# Nanobody design against an ASCH domain-containing protein from Actinomycetes

Target sequence: MTFDSQKPPQSAVRVMHLRRPYLDLVASGAKTVEVRVTYPNRRDLAPGQLIRFQAEGAHVLTRVTRVSRYASFEEMLDHEDVAAISGVPESREELLTAIRSIYDETKESLGVITLEVHVVTSES

Starting nanobody: QVQLVESGGGLVQVGGSLRLSCVVSGSVSRGSVAGWYRQAPGKRREMVADINPLGTAYYAGSVKGRFTISRDNAKKTSYLQMNNVKPEDTGVYYCRLGFFRDYWGQGTQVTVSS

Computed backbone of the complex, before any changes:
């Protein structure tokens, strides 16, 4: 039974759209760290923030447990569990190379932010 | 830069089979989601199949039981096996690779003739 009559505080729940395969990685706990570029300055994302990841026909509610900021992907990978980011075991070098094939050095210089999330289980 | 190249498209008879391939050039994370999408003339691009890093496959209802997605990480390739094809399967098929952001191939035409 879903209990919607007790809303979280205004602006406490954010909705983020994901494709179902990514949502399932978050839902299973295989992926607990989300990585972003260009948003190191968003102070409205903080520990305690609720994020509901949505896909067509499914959603998972999470809570941000940690927000961390880094100057580079290399620094980020010195401090983050690679498997928590990827959802599967892989080497630091595999992940770094893949990230840099997506982002150039100019975008990396904007900074890197990570969000650690925990699935919020609502028992009916 | 990541580039996705589809191949294997063409003409196939109703009830026949076709195998599409998508080769990725560049470095990819094992955490990426590989997928196949299609677009018929005058319609929006729609999901056909996705496969996540754990090997779990997802299908549109219209292709479930007929199409199979798989991936070969050593070859940086994903495959869409299309069996028992129908006229409504006609369209341009695009591979998709998702990680931090999504990349798309340029597409390969599949035409199902009766």
């Amino acid at each position: 039974m879903t209990f919607d009559s007790q809303k979280p505080p205004q602006s406490a729940v954010r909705v983020m759209h994901l494709r179902r395969p990514y949502l399932d990685l978050v839902a299973s706990g295989a992926k607990t760290v989300e990585v972003r570029v260009t948003y190191p300055n968003r102070r409205d994302l903080a520990p305690g923030q609720l994020i509901r990841f949505q896909a067509e026909g499914a959603h998972v509610l999470t809570r941000v447990t940690r927000v961390s900021r880094y100057a580079s992907f290399e620094e980020m990978l010195d401090h983050e569990d690679v498997a928590a980011i990827s959802g599967v075991p892989e080497s630091r070098e595999e992940l770094l190379t893949a990230i840099r094939s997506i982002y150039d050095e100019t975008k990396e210089s904007l900074g890197v932010i990570t969000l650690e999330v925990h699935v919020v289980t609502s028992e009916s | 830069q990541v580039q996705l190249v589809e191949s294997g498209g063409g003409l196939v008879q109703v009830g026949g089979s076709l195998r599409l391939s998508c080769v990725v050039s560049g470095s990819v994370s094992r955490g990426s989601v590989a997928g196949w999408y299609r677009q018929a003339p005058g319609k929006r691009r729609e999901m056909v199949a996705d496969i996540n890093p754990l090997g779990t496959a997802y299908y549109a209802g219209s292709v479930k039981g007929r199409f199979t997605i798989s991936r070969d990480n050593a070859k940086k390739t994903s495959y869409l096996q299309m069996n028992n094809v129908k006229p409504e399967d006609t369209g341009v098929y695009y591979c998709r690779l998702g990680f931090f952001r999504d990349y798309w191939g340029q597409g390969t035409q599949v035409t199902v003739s009766s």

The site on this ASCH domain-containing protein combined two regions: R19 with the helical residues R20, P21, Y22, D24 and L25, and a loop and helix spanning S86 to I102. In the starting nanobody, CDR1 reached the acidic target residues E90 and E94, CDR2 lay against target P21 and L25, and CDR3 met target R19, Y22 and I102.

All structures and binding effects described here were computed, and none was measured. Numbering is sequential along each chain rather than by antibody convention. Every substitution was in the binder, and each candidate was built on and compared with the incumbent, the best design up to that point.

## 1. G31→L

G31→L was predicted to bind worse, and the starting design stayed. This CDR1 glycine had only grazed target S86, V88 and E90. The candidate yielded no reliable pose, but a plausible explanation is that leucine needed more room than this part of the target offered.

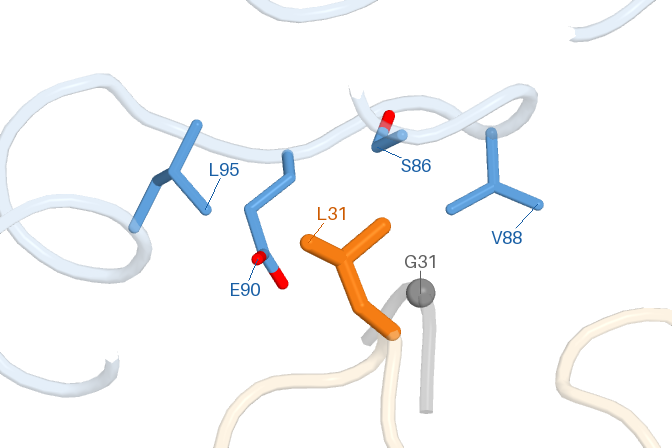
G31→L beside target S86, V88, E90 and L95, with the old side chain gray, the new one orange and target residues blue. Here and below, any dashes link polar atoms that lie close in one sampled model; the discussion ignores those that don't recur across predictions.

## 2. V33→I + D102→E

V33→I + D102→E was computed to be unfavorable and was dropped. Binder V33 in CDR1 had rested on target R19, P21 and Y22, while binder D102 in CDR3 formed a salt bridge with that arginine. Each substitution added a carbon without changing the chemistry. Either could have upset a close fit, though no dependable pose emerged to show how.

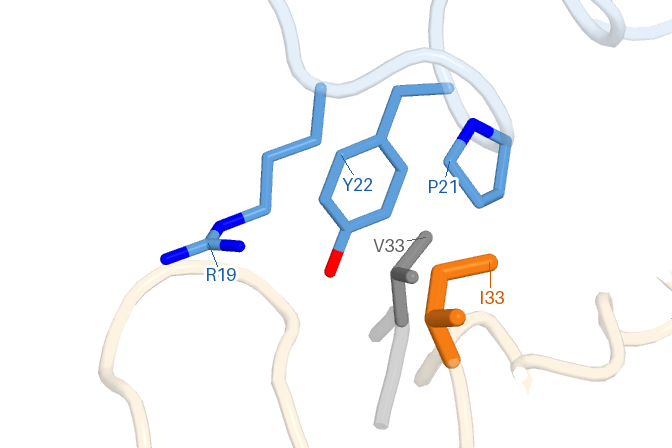
V33→I with target R19, P21 and Y22.

## 3. S29→F + A34→P

S29→F + A34→P gave a predicted gain and became the incumbent. In CDR1, binder S29 had hydrogen-bonded to target E90, which F29 only brushed; neither alanine nor proline at 34 made lasting contact.

The neighbors rearranged. Binder V28 now packed against target E90 and E94, and the binder's G31 backbone bonded to E90. Binder R30 gave up its contacts with E90, and binder S27 left target T97. The benefit may have come from reshaping the loop, but neither substitution can be credited alone.

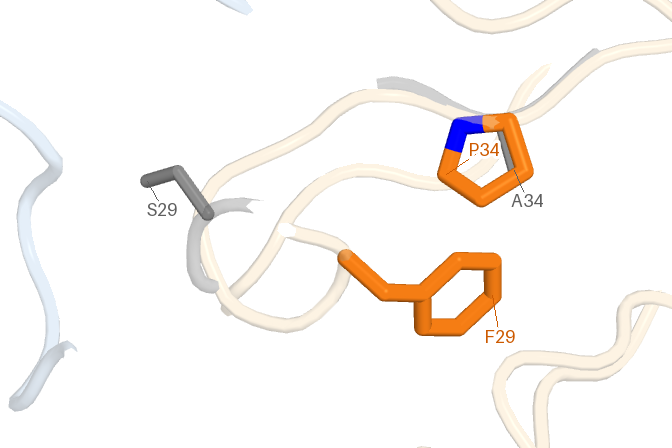
S29→F + A34→P, with the old binder laid onto the new pose and no target residue near enough to draw.

## 4. F100→S + Y103→M

F100→S + Y103→M was inferior by the score and was not kept. In CDR3, binder F100 had packed against target I99 and I102, and binder Y103 against I102. The pair removed both aromatic rings from this hydrophobic patch, but without a credible pose the cause of the loss remained open.

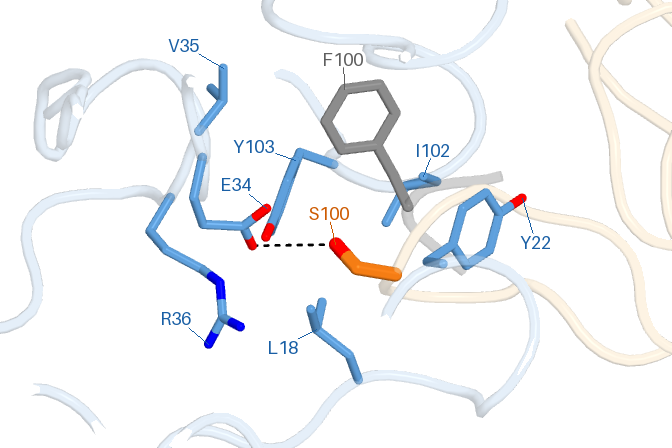
F100→S among target L18, Y22, E34, V35, R36, I102 and Y103.

## 5. L54→V + G98→R

L54→V + G98→R brought a large predicted loss, leaving the incumbent in place. Binder L54 in CDR2 had contacted target L25, and the backbone of binder G98 in CDR3 had bonded to target Y22. The candidate could not be placed with confidence. Valine may have been too short, or the new arginine may have been repelled by target R19.

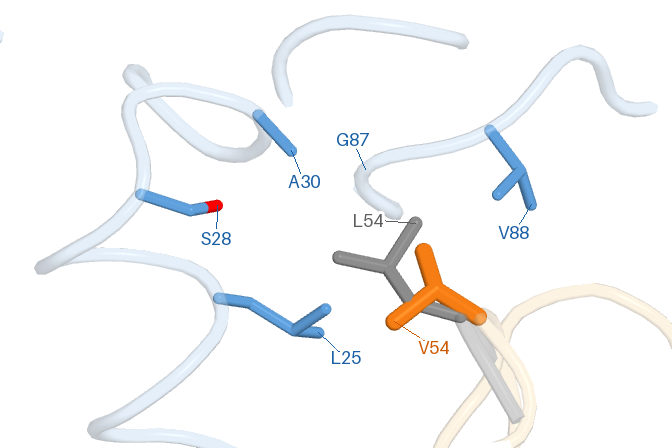
L54→V laid onto the earlier pose, with target L25, S28, A30, G87 and V88.

## 6. G98→Q + Y103→I

G98→Q + Y103→I was computed to be about neutral, so the incumbent was retained. Binder Q98 preserved glycine's backbone bond to target Y22, packed against target R19 and Y22, and hydrogen-bonded to R19. Binder I103 lost tyrosine's contact with target I102, while binder F100 gained one with target Y103.

Position 98 could therefore hold a neutral polar side chain, although gains and losses may have cancelled across the pair.

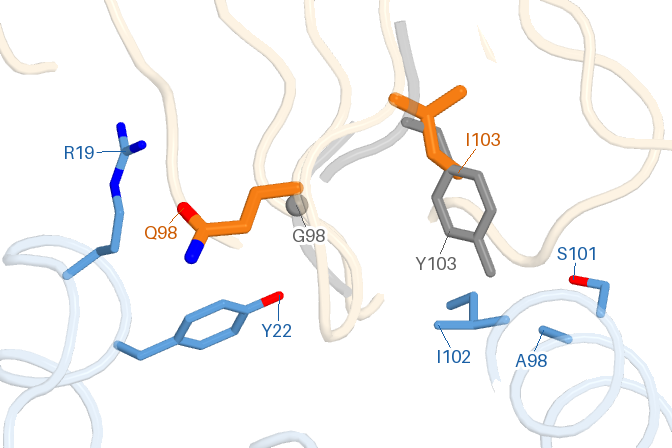
G98→Q + Y103→I with target R19, Y22, A98, S101 and I102.

## 7. L54→F + Y103→D

L54→F + Y103→D was strongly disfavored by the calculation and was discarded. No trustworthy pose was found. Phenylalanine may have been too bulky for the place binder L54 occupied against target L25, and aspartate put a charge where binder Y103 had met the nonpolar target I102.

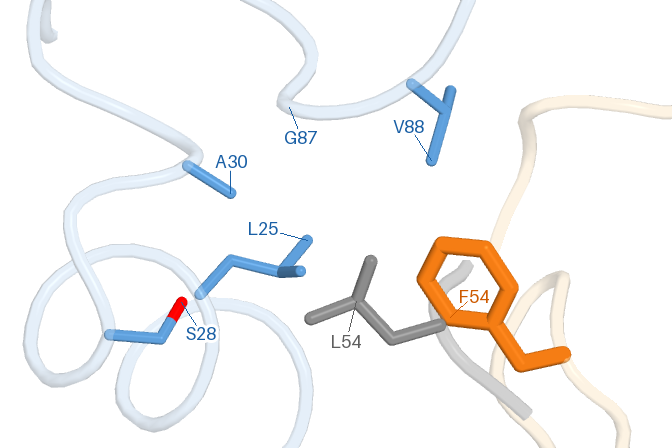
L54→F with target L25, S28, A30, G87 and V88.

## 8. S27→D + F100→S

S27→D + F100→S was predicted to bind better and was carried forward. Binder S27 in CDR1 had skimmed target E94 and A98, whereas D27 sat near the like-charged target E93. Binder S100 touched target S101 in place of phenylalanine's packing on target I99 and I102.

Neither local change explains the gain, but contacts shifted elsewhere. Binder R30 gained packing on target E90 and a salt bridge with E94, binder V28 moved from those glutamates to target T97, and binder F99 left target L95. Better seating of the arginine may have outweighed the lost hydrophobic contact.

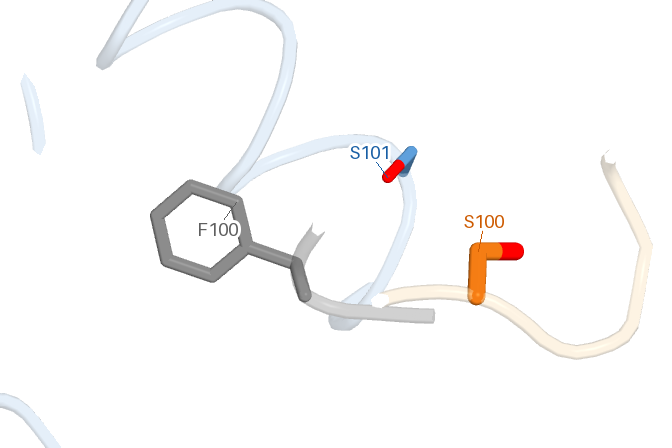
F100→S beside target S101, with the old binder laid onto the new pose.

## 9. R30→S

R30→S was computed to be highly unfavorable and was rejected. Binder R30 had packed along target E90 and E94, engaging E94 through both a salt bridge and a backbone hydrogen bond. Serine has neither the reach nor the charge, and the model no longer settled on a pose. As a lone substitution, it gave direct support for R30 as an anchor.

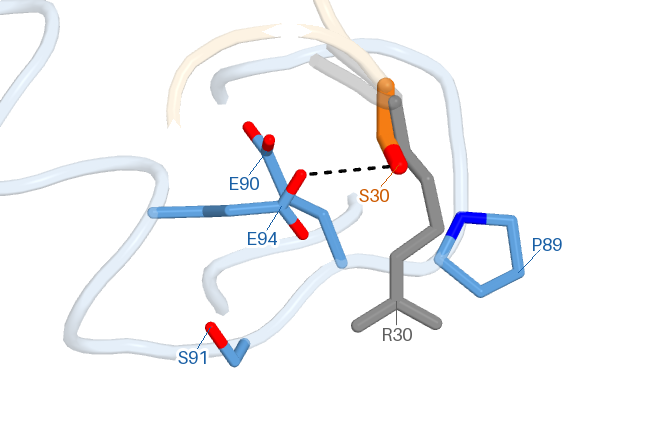
R30→S with target P89, E90, S91 and E94.

## 10. R30→H + L54→Y

R30→H + L54→Y was far inferior by the score, and the incumbent stood. Histidine, shorter and mostly uncharged, was unlikely to replace arginine's salt bridge with target E94. Tyrosine brought a large ring with a polar tip to where binder L54 had met target L25 and V88. The pose was too uncertain to separate these effects.

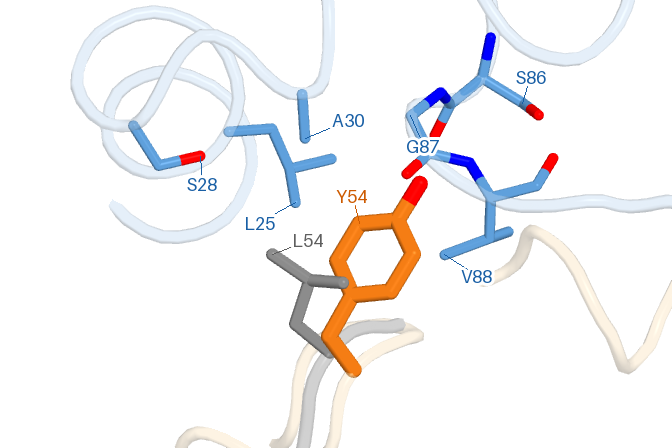
L54→Y laid onto the earlier pose, with target L25, S28, A30, S86, G87 and V88.

## 11. N52→F + F99→T

N52→F + F99→T was predicted to bind much worse and was set aside. Binder N52 in CDR2 had packed on target P21 and bonded to its backbone, a bond that a phenyl ring cannot make. Binder F99 in CDR3 had covered target A98 and I102, with a backbone bond to target Y22; threonine offered much less nonpolar surface. Both explanations remained tentative, since no convincing pose resulted.

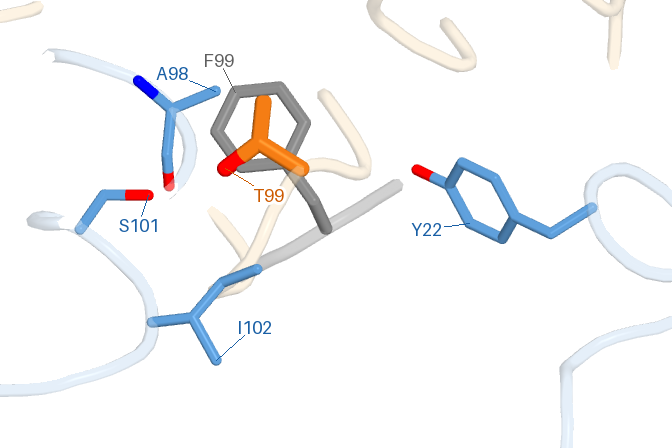
F99→T laid onto the earlier pose, with target Y22, A98, S101 and I102.

## 12. R30→L + N52→W

R30→L + N52→W produced a large predicted loss and was not adopted. Leucine kept some of arginine's aliphatic character but could not pair with target E94. Tryptophan probably crowded target P21, where the compact binder N52 had made its hydrogen bond. The binding arrangement was unresolved.

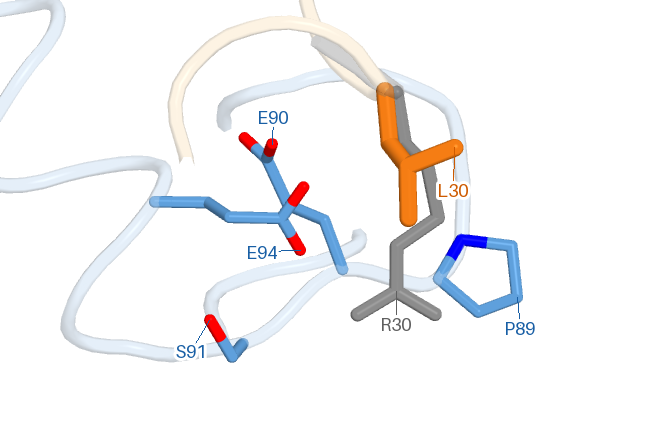
R30→L laid onto the earlier pose, with target P89, E90, S91 and E94.

## 13. Y58→W + G98→A

The calculation heavily disfavored Y58→W + G98→A, so neither was kept. Binder Y58 in CDR2 had lain across target R20, P21 and D24, hydrogen-bonding to D24. The binder's G98 backbone had bonded to target R19 and Y22.

No reliable pose was available. Because position 98 had earlier accommodated glutamine, simple crowding by alanine seems less likely than a cost from tryptophan's larger ring and missing hydroxyl.

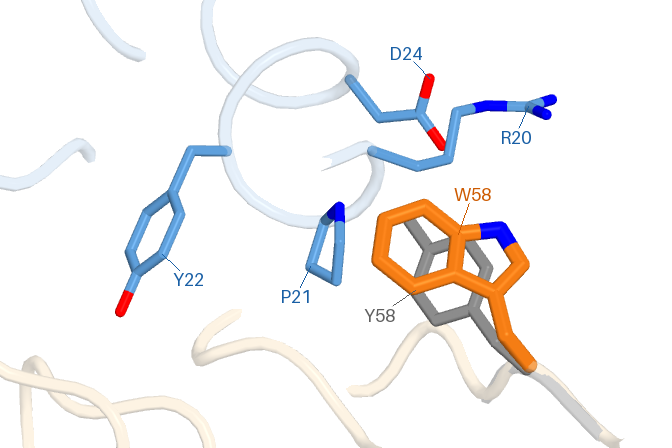
Y58→W laid onto the earlier pose, with target R20, P21, Y22 and D24.

## 14. G31→Y

G31→Y was predicted to bind far worse and was dropped. Binder G31 had made a backbone hydrogen bond to target E90, and the tyrosine variant had no dependable pose. Together with the leucine result, this suggested that the position needed either very little bulk or glycine's backbone freedom.

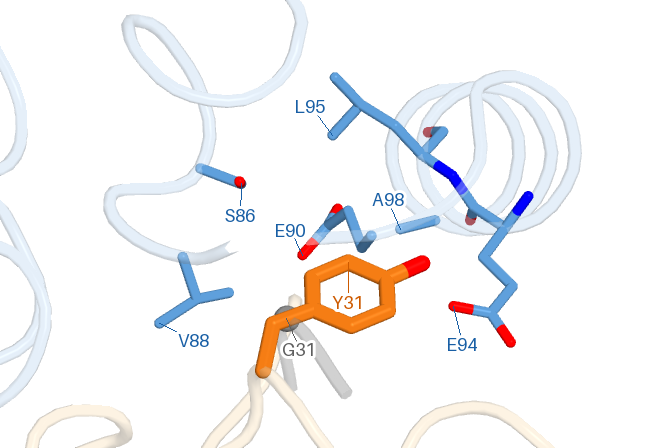
G31→Y with target S86, V88, E90, E94, L95 and A98.

## 15. F29→S + S100→F

F29→S + S100→F, which restored two starting residues, was much inferior by the score and was not retained. Binder F29 had grazed target E94, while S29 lightly touched target E90, L95 and A98. Binder F100 traded serine's contact with target S101 for packing on target V35, L95, I99 and Y103, plus a backbone bond to the last.

The pose shifted. Binder G31 switched its backbone bond from target E90 to Y22, and binder R30 gained one to E90. Binder D27 moved away from target E93 and displaced binder V28 on target T97. Richer packing around one residue did not ensure a better predicted complex, perhaps because CDR1 had to move.

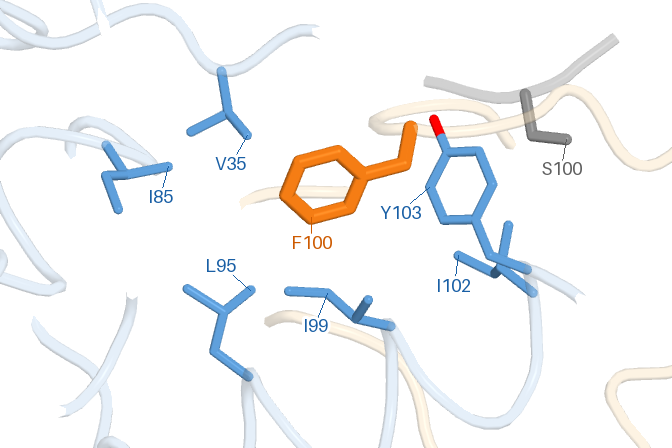
S100→F among target V35, I85, L95, I99, I102 and Y103, with the old binder laid onto the new pose.

## 16. Y103→M

Y103→M was favored by the calculation and became the incumbent. Binder Y103 had packed against target S101, whereas the slimmer, flexible methionine made only glancing contact. The gain belonged to this substitution, though the contacts do not explain it.

Y103→M and F100→S had lost together in candidate 4, when binder position 27 was still serine. Their effect thus appeared to depend on the surrounding sequence.

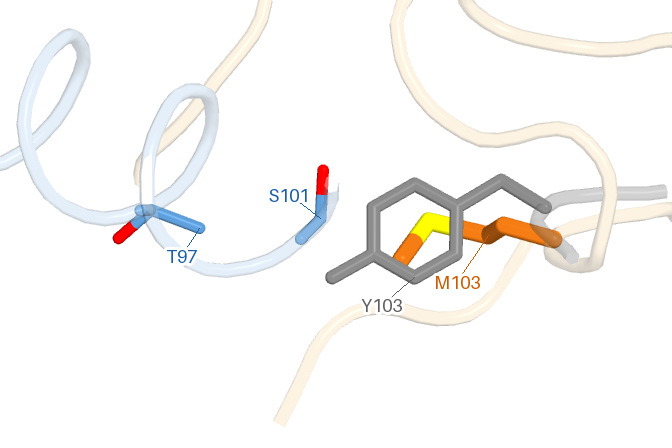
Y103→M with target T97 and S101.

## 17. N52→A + L54→G

N52→A + L54→G was computed to be very unfavorable, and the incumbent remained. Binder A52 lost asparagine's hydrogen bond and scarcely reached target P21, while binder G54 lost leucine's packing on target L25 and V88.

Binder V33 and R96 gained contact with target R19, but CDR1 loosened: R30 lost its packing on target E90 and backbone bond to E94, and G31 lost its bond to E90. Trimming CDR2 apparently disturbed the neighboring loop as well.

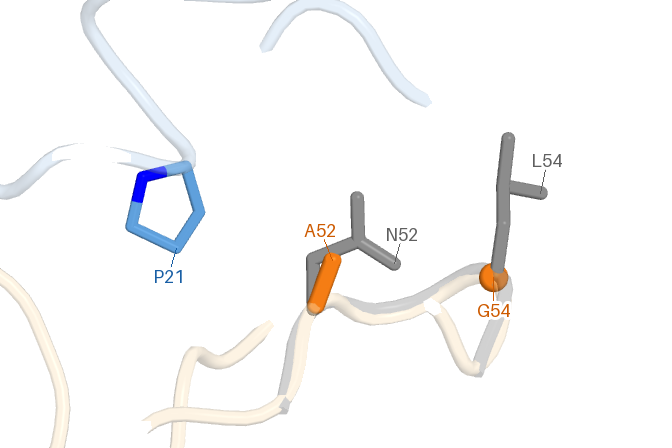
N52→A + L54→G beside target P21, with the old binder laid onto the new pose.

## The final design and what the target wants

The best design overall was candidate 16: QVQLVESGGGLVQVGGSLRLSCVVSGDVFRGSVPGWYRQAPGKRREMVADINPLGTAYYAGSVKGRFTISRDNAKKTSYLQMNNVKPEDTGVYYCRLGFSRDMWGQGTQVTVSS

It carried S27→D + S29→F + A34→P + F100→S + Y103→M. It was predicted to bind far better than the start, with moderate confidence in the modelled interface.

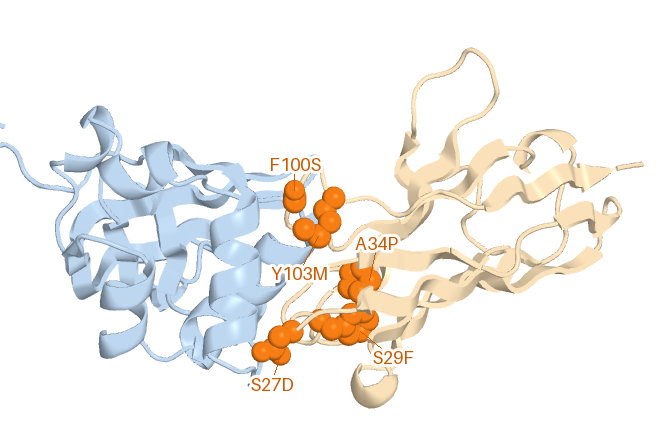
The final complex, with the target pale blue, the binder pale orange and side chains that differ from the start as orange spheres.

The predictions most clearly favored a long, positive side chain at binder 30 against target E90 and E94, followed by glycine at 31. In CDR2, they favored compact, hydrogen-bonding N52 at target P21, medium-sized aliphatic L54 on target L25 and V88, and Y58 with its hydroxyl available to target D24. These CDR2 preferences came from paired substitutions and are less certain.

The final model also relied on binder D50 pairing with target R19, binder V33 resting on target P21 and Y22, and binder P53 packing beside L54. In CDR3, the G98 backbone bonded to target R19 and Y22, and binder F99 covered target A98, S101 and I102. Serine at binder 100 and methionine at 103 were favored in this sequence despite contributing little contact.

The calculations argued against removing the charge at binder 30, adding bulk at 31, placing aromatic rings at 52 or 54, or shrinking both. They favored preserving the fit of CDR1 and CDR2 over maximizing hydrophobic packing from CDR3.